# Reading a nanobody interface on a DUF6960 protein

Our target was a DUF6960 family protein from Eubacteriales, or possibly one domain of it.

Target sequence: MSYINTWGVYQAFQGIDDDMIDIDDRMNFFGMIPNGKIFECVNAGENLTLRYGDKEFRVNPQLYKVVNEPKYKIGDKVNIISKSKIVKITDINWHIKENTPFYFVQEDGKKSTRRYYESELEKLDEL

Starting nanobody, numbered sequentially along the chain: QVQLVETGGGLVQAGGSLRLSCAASGNISSIIATGWFRQAPGKQRELVAAIFSNGSISYADSVKGRFTISRDNTKGSVYLQMNSLKPEDTAVYYCAAVVLESPYDSETYWGRGTQVTVSS

Predicted starting complex, target first:
Amino acid sequence: MSYINTWGVYQAFQGIDDDMIDIDDRMNFFGMIPNGKIFECVNAGENLTLRYGDKEFRVNPQLYKVVNEPKYKIGDKVNIISKSKIVKITDINWHIKENTPFYFVQEDGKKSTRRYYESELEKLDEL
Amino acid sequence: QVQLVETGGGLVQAGGSLRLSCAASGNISSIIATGWFRQAPGKQRELVAAIFSNGSISYADSVKGRFTISRDNTKGSVYLQMNSLKPEDTAVYYCAAVVLESPYDSETYWGRGTQVTVSS
């Protein structure tokens, strides 16, 4: 099965799985706190190329696990329904127990520490 | 906000040694990884060595056994001891640091670079 155009999580433990990450990407990959994040697989060969926002990482396929495609993507502008407030998606994570994405957003120029679930957000059709 | 300054570059004959230093200032308590990258003319920037706050170290295959990365936790400085230098090591060497901005987010900051030239 080709992984291209799939979405997935990549669980690599630093100190154990270091060689699973291309050496040139390794510092930035572990530094971006990858566990739980949902990546897009944009290329597949011996290694996968995983995208997260404007960053890409080359990784061994062995630790990649496909999840459902998130409804919202990094950079999307969405409305927080309860606040009637337009925000930008900055981070997308996978909730293992609920089998659903959750999101972090940029609110008032700062990234939130509060997670938002899909039901709390809505798309801006007019933009 | 972190500023990084590299020192210790220069001209050296093949087989020689150099020690690079990376001094960090600003919010250095939030640094979780520091590393050295290099870029030769016409080539892409590549990792040389990285040291993480948990003590994990990675080296590029081309430098294993010749280069040693170390950290002075008191000063927050990171060093690259380069032994048995080859002409192929000629490049601009950049210090980079990954800084936690939040529990879920980080950013990489880069120094201006220091030239290392290894003559045959």

Every structure and binding effect you will meet here was predicted, and none was measured.

## Around the target's Met27, Gly31 and Phe104

We began with A50T+S106I. In the starting design, our reference, binder Ala50 rested against target Met27, and binder Ser106 hydrogen-bonded to the backbone of target Gly31. Predicted engagement of the target waned sharply. No reliable pose emerged, so crowding by the larger side chains was only a guess.

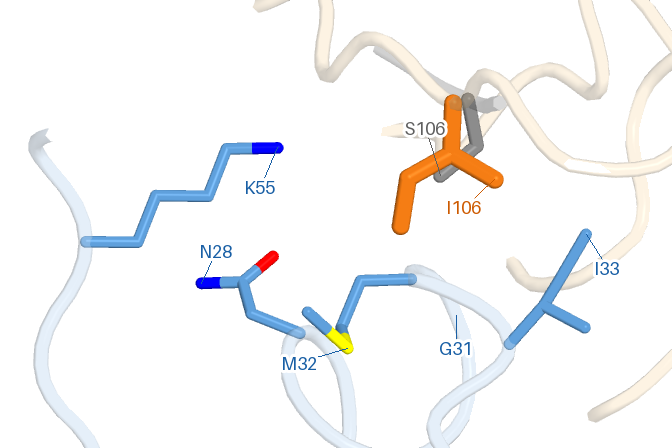
S106I on the earlier pose near target Gly31 and Lys55, with the old side chain gray, the new one orange and target residues blue. Here and below, any dashes link polar atoms that lie close in one sampled model; the text goes by what most predictions agree on, which may be fewer bonds.

Next came I32L+Y104M. Binder Ile32 lay against target Gly31, while binder Tyr104 packed against the target's Phe104 and made a backbone hydrogen bond to its Lys37. With these edits, predicted affinity fell. The binder could not be placed with confidence, and neither edit could be singled out.

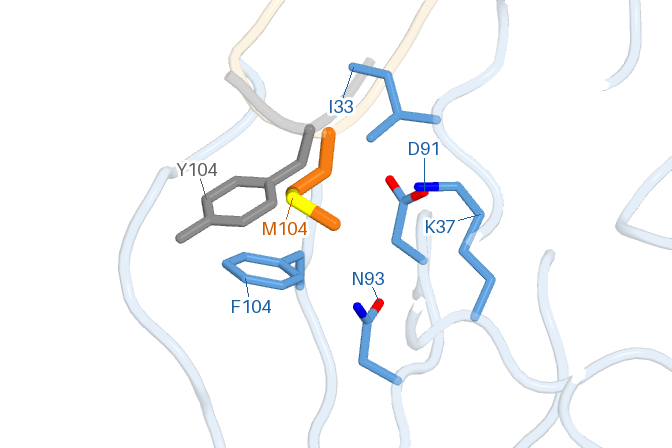
Y104M beside target Lys37 and Phe104.

F52T+Y104S replaced that tyrosine along with binder Phe52, which nestled among target Gln14, Met27 and Phe30. Seemingly, this candidate's modeled affinity was far lower than the reference's. Its pose was uncertain, perhaps because two small polar groups could not cover the surface that two rings had.

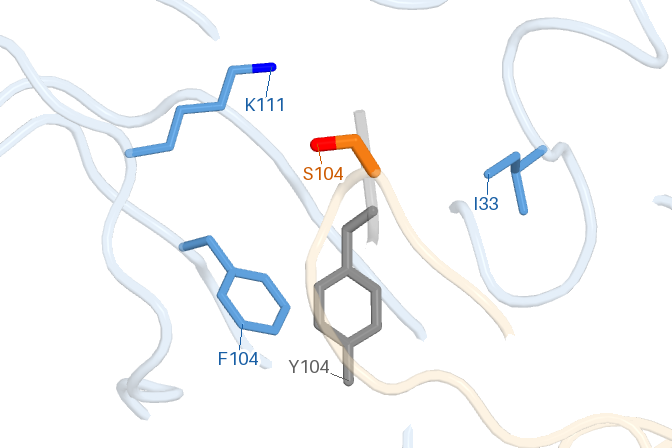
Y104S beside target Ile33 and Phe104.

A50V+Y59L+Y104F altered the binder's alanine on target Met27, its Tyr59, which grazed target Ile23, and its tyrosine on target Phe104. Modeling suggested that the binder lost affinity. With three edits and no dependable pose, the cause stayed open.

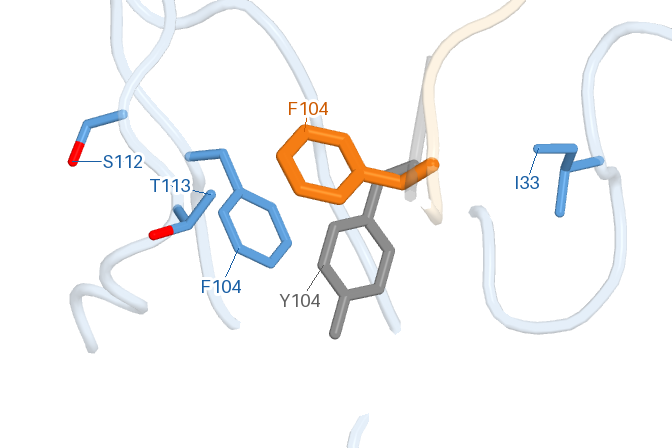
Y104F beside target Ile33 and Phe104.

T34V changed just binder Thr34, which brushed target Met27. Computed against the reference, the outcome was negative for binding. Valine brushed Met27 too, so the contacts offered no explanation.

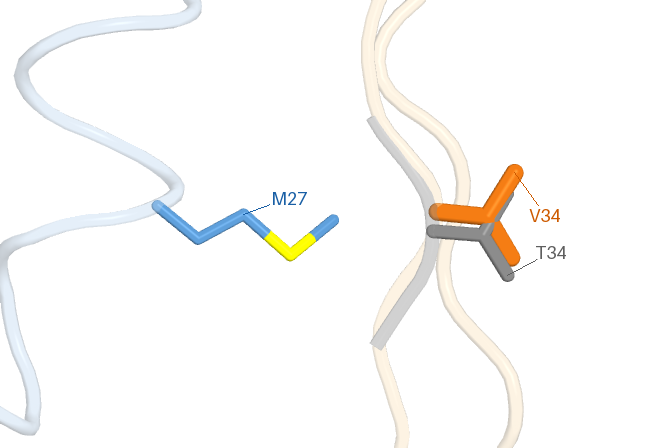
T34V beside target Met27.

T34S+Y104T revisited that threonine at the edge of target Met27, together with the tyrosine on target Phe104. Predicted engagement waned steeply. The model settled on no convincing pose, and either edit could have been responsible.

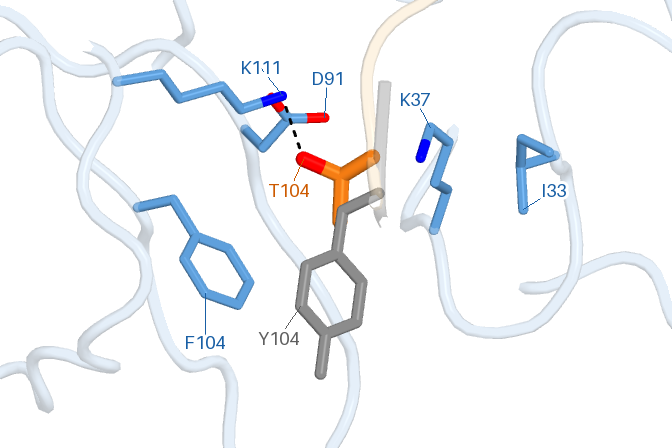
Y104T beside target Lys37, Asp91 and Phe104.

In S58N+Y104S, the same tyrosine changed alongside binder Ser58, which skimmed target Asp18, Ile23 and Arg26. Predicted affinity fell. This time we had a pose: Asn58 hydrogen-bonded to target Asp18, and Ser104 kept the backbone bond to target Lys37 while packing against and hydrogen-bonding to target Asp91. An unfavorable approach of binder Asp105 to Asp91 also disappeared. But the packing on target Phe104 was gone, and the new polar contacts may not have made up for it.

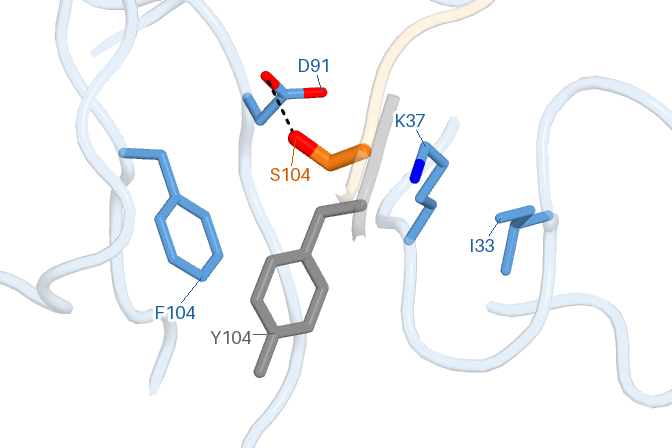
Y104S beside target Lys37, Asp91 and Phe104.

Then came Y104F alone, removing only the hydroxyl from the ring that lay on target Phe104. Modeled affinity was far lower than the reference's, and no trustworthy pose remained. You might suspect a lost hydrogen bond, but the one to target Lys37 came from the backbone, so the contacts did not explain this. Perhaps the position needed both the ring and its polar tip.

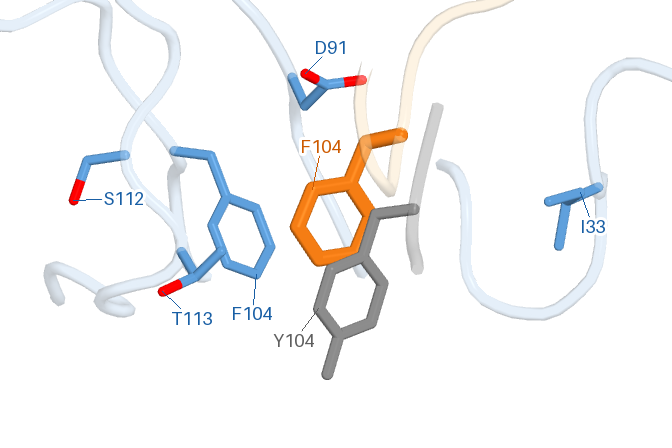
Y104F beside target Asp91 and Phe104.

F52H exchanged the binder's ring among target Gln14, Met27 and Phe30. Modeling suggested a large loss of affinity, and the placement became unreliable. Histidine is smaller and more polar than phenylalanine, and probably suited this largely greasy patch less well.

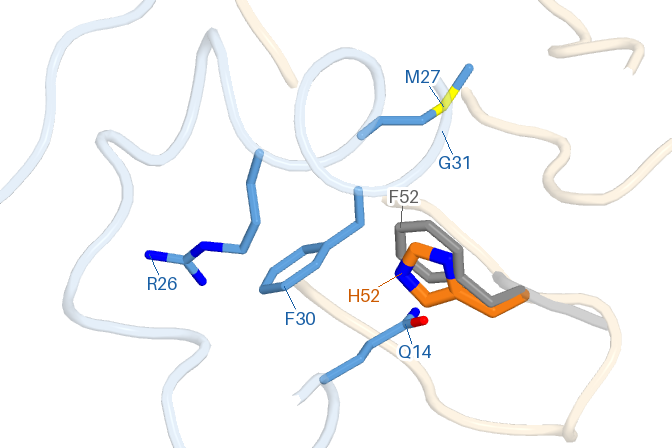
F52H on the earlier pose, near target Gln14, Met27 and Phe30.

## CDR3 beside the target's Asp91 and Lys111

Now consider L100R+D105S. Binder Leu100 packed on target Ile33. Binder Asp105 formed a salt bridge with target Lys111, but also sat near the like charge of target Asp91. The computed outcome was positive for binding, and this candidate became the reference. Arg100 still packed on Ile33, as arginine's long hydrocarbon stem allows, and Ser105 lightly touched Ile33, Asp91 and Lys111. Relief from repulsion may have outweighed the lost salt bridge, though the edits were never separated.

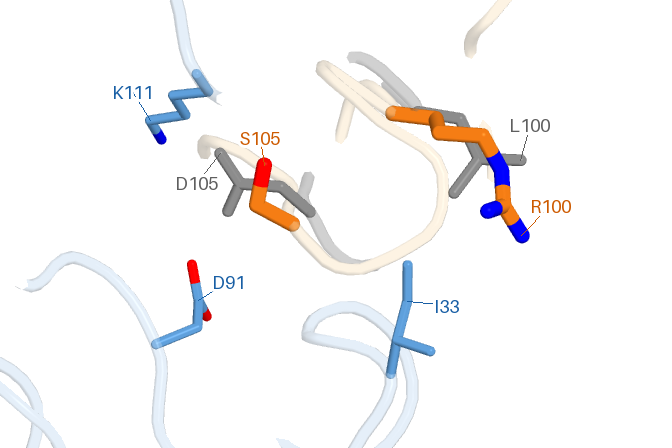
L100R+D105S beside target Ile33, Asp91 and Lys111.

## The rim around the target's Gly31 and Ile33

I32V+G35I+P103L changed three binder residues with only glancing contacts in this reference: Ile32 with target Gly31, Gly35 with target Met27, and Pro103 with target Ile33 and Thr113. Predicted engagement waned greatly, and no credible pose was found. Glycine and proline often govern backbone shape, so the damage may have been within the nanobody's own structure.

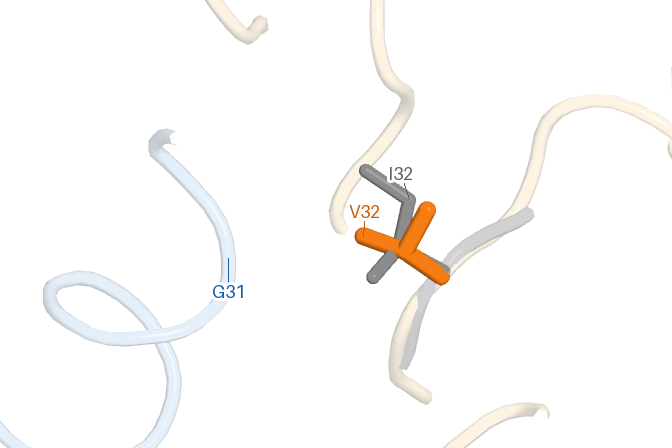
I32V on the earlier pose, near target Gly31.

S106W replaced the binder serine that hydrogen-bonded to the backbone of target Gly31 and, through its own backbone, to target Lys55. Predicted affinity fell. The binder adopted a different pose, with Trp106 against target Phe30 and Pro34. The original site presumably had no room for so large a ring.

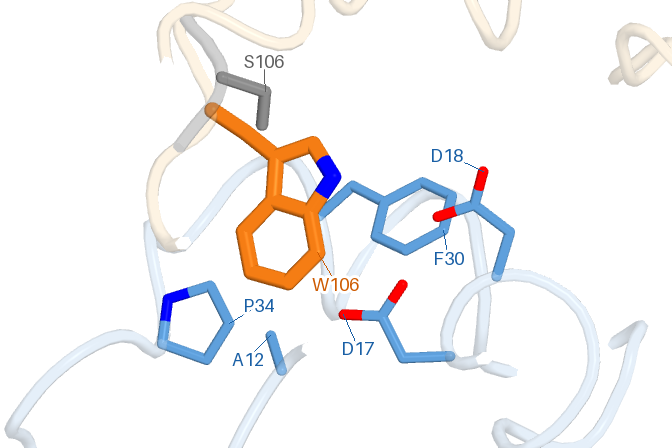
S106W near target Phe30 and Pro34, with the old binder laid onto the new pose.

## CDR2 beside the target's Gln14

S56R lengthened binder Ser56, which packed against target Gln14. Modeled affinity was higher than the reference's, so the edit was carried forward. Arg56 kept that contact and reached target Gly15 as well. No salt bridge appeared, which suggested that its reach mattered more than any charge pairing.

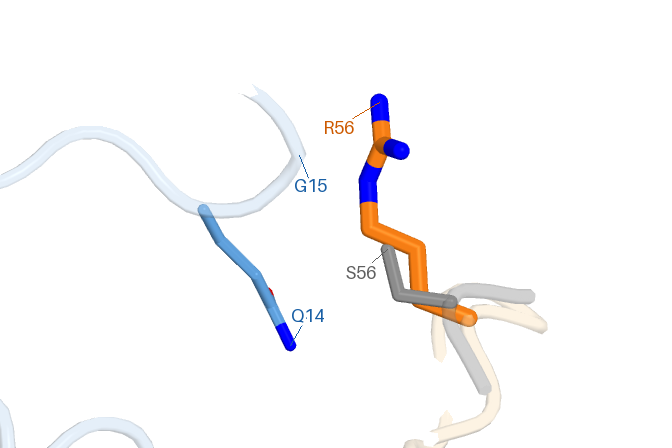
S56R beside target Gln14 and Gly15.

F52V+P103L changed the binder's ring among target Gln14, Met27 and Phe30, and its proline at the edge of target Ile33. Modeling suggested that the binder lost a great deal of affinity. The pose was unresolved. Valine may have been too small to stand in for the ring, but P103L could also have contributed.

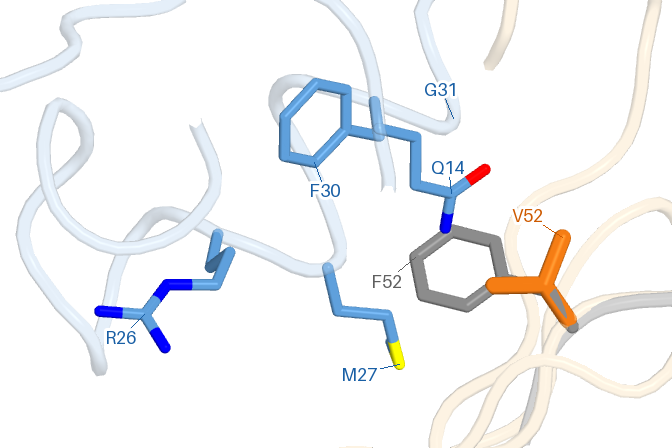
F52V on the earlier pose, near target Gln14, Met27 and Phe30.

## From the target's Lys111 to its Met27

S105R replaced binder Ser105, which in the current reference hydrogen-bonded to target Lys111. The computed outcome was strongly negative for binding. Arg105 packed against target Asp91 and Lys111, forming a salt bridge with the first but bringing like charges together at the second. Binder Tyr104 also lost its packing on target Ser112. Notice the mirror image of aspartate here: between an acid and a base, either charge probably met repulsion.

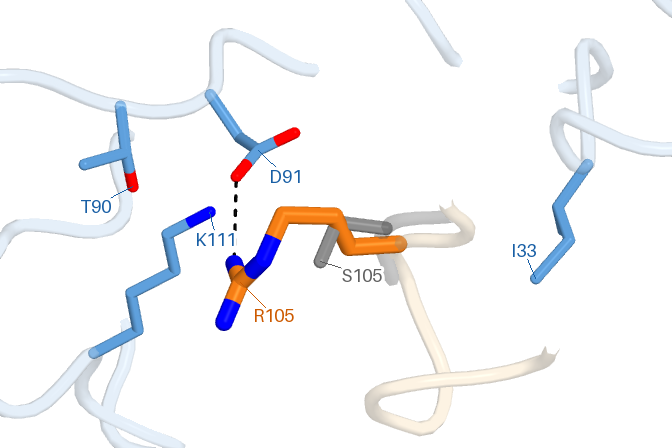
S105R beside target Asp91 and Lys111.

F52Y+V98S+S106G changed binder Phe52 among target Gln14, Met27 and Phe30, binder Val98 on target Met27 and Gly31, and binder Ser106, bonded to target Gly31 and Lys55. Predicted engagement intensified, and all three edits were kept.

Tyr52 still packed on Gln14 and Met27, Ser98 packed on Gly31 alone, and Gly106 just brushed target Gly31, Met32 and Ile33. Binder Tyr104 gained a hydrogen bond to target Arg115 but stopped packing on target Asp91, while binder Asn54 and Arg56 lost their contacts with Gln14. With so much given up, the contacts did not readily explain the gain. Smaller side chains may have let CDR3 settle differently, but no single edit could take the credit.

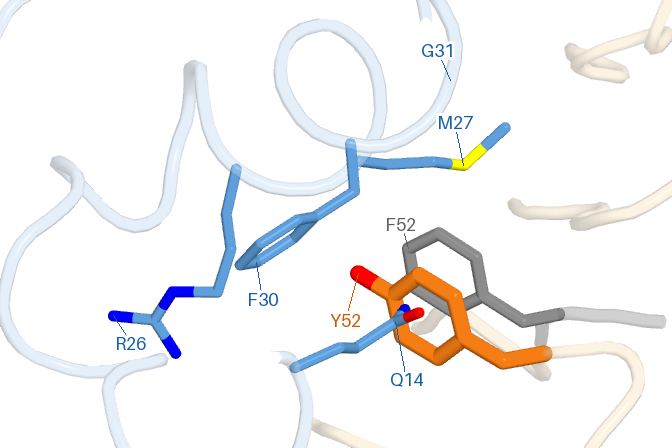
F52Y beside target Gln14, Met27 and Phe30.

## The whole interface

That candidate was the best overall, carrying F52Y+S56R+V98S+L100R+D105S+S106G. It had a confidently modeled interface and was predicted to bind far better than the starting nanobody.

Its sequence: QVQLVETGGGLVQAGGSLRLSCAASGNISSIIATGWFRQAPGKQRELVAAIYSNGRISYADSVKGRFTISRDNTKGSVYLQMNSLKPEDTAVYYCAASVRESPYSGETYWGRGTQVTVSS

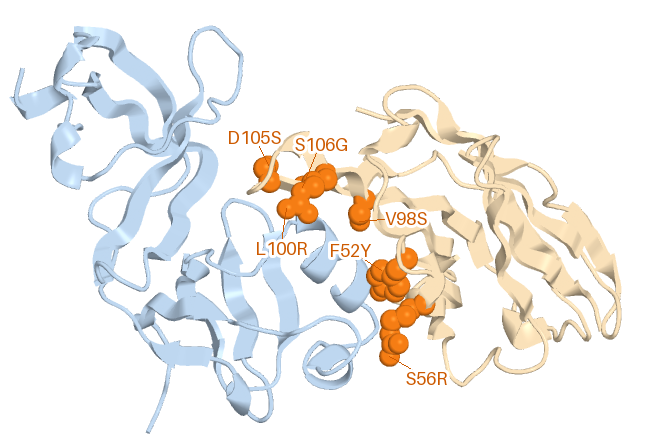
The final complex, with the target pale blue, the binder pale orange and side chains that differ from the start as orange spheres.

So what did this target want? The predictions favored a hydrophobic surround for target Met27, supplied by binder Ala33, Phe37, Ala50 and a six-membered aromatic ring at 52. They favored tyrosine at binder 104, against target Phe104 and bonded to target Lys37 and Arg115; every candidate that replaced it fared worse. Long side chains at binder 56 and 100 lay on target Gly15 and Ile33, while small, uncharged ones suited 105 and 106 and were accommodated at 98.

Around that core, binder Ile32 covered target Gly31, Leu47 met target Ile23 and Asp24, and Thr108 bonded to target Asn28. Binder Glu101 and Glu107 formed salt bridges with target Lys111 and Lys55, although neither was ever varied.

The predictions argued against a smaller side chain at binder 52, bulk at 106, either charge at 105, and casual changes to lightly touching residues such as Thr34. An added hydrogen bond or salt bridge did not, in itself, make for better predicted binding.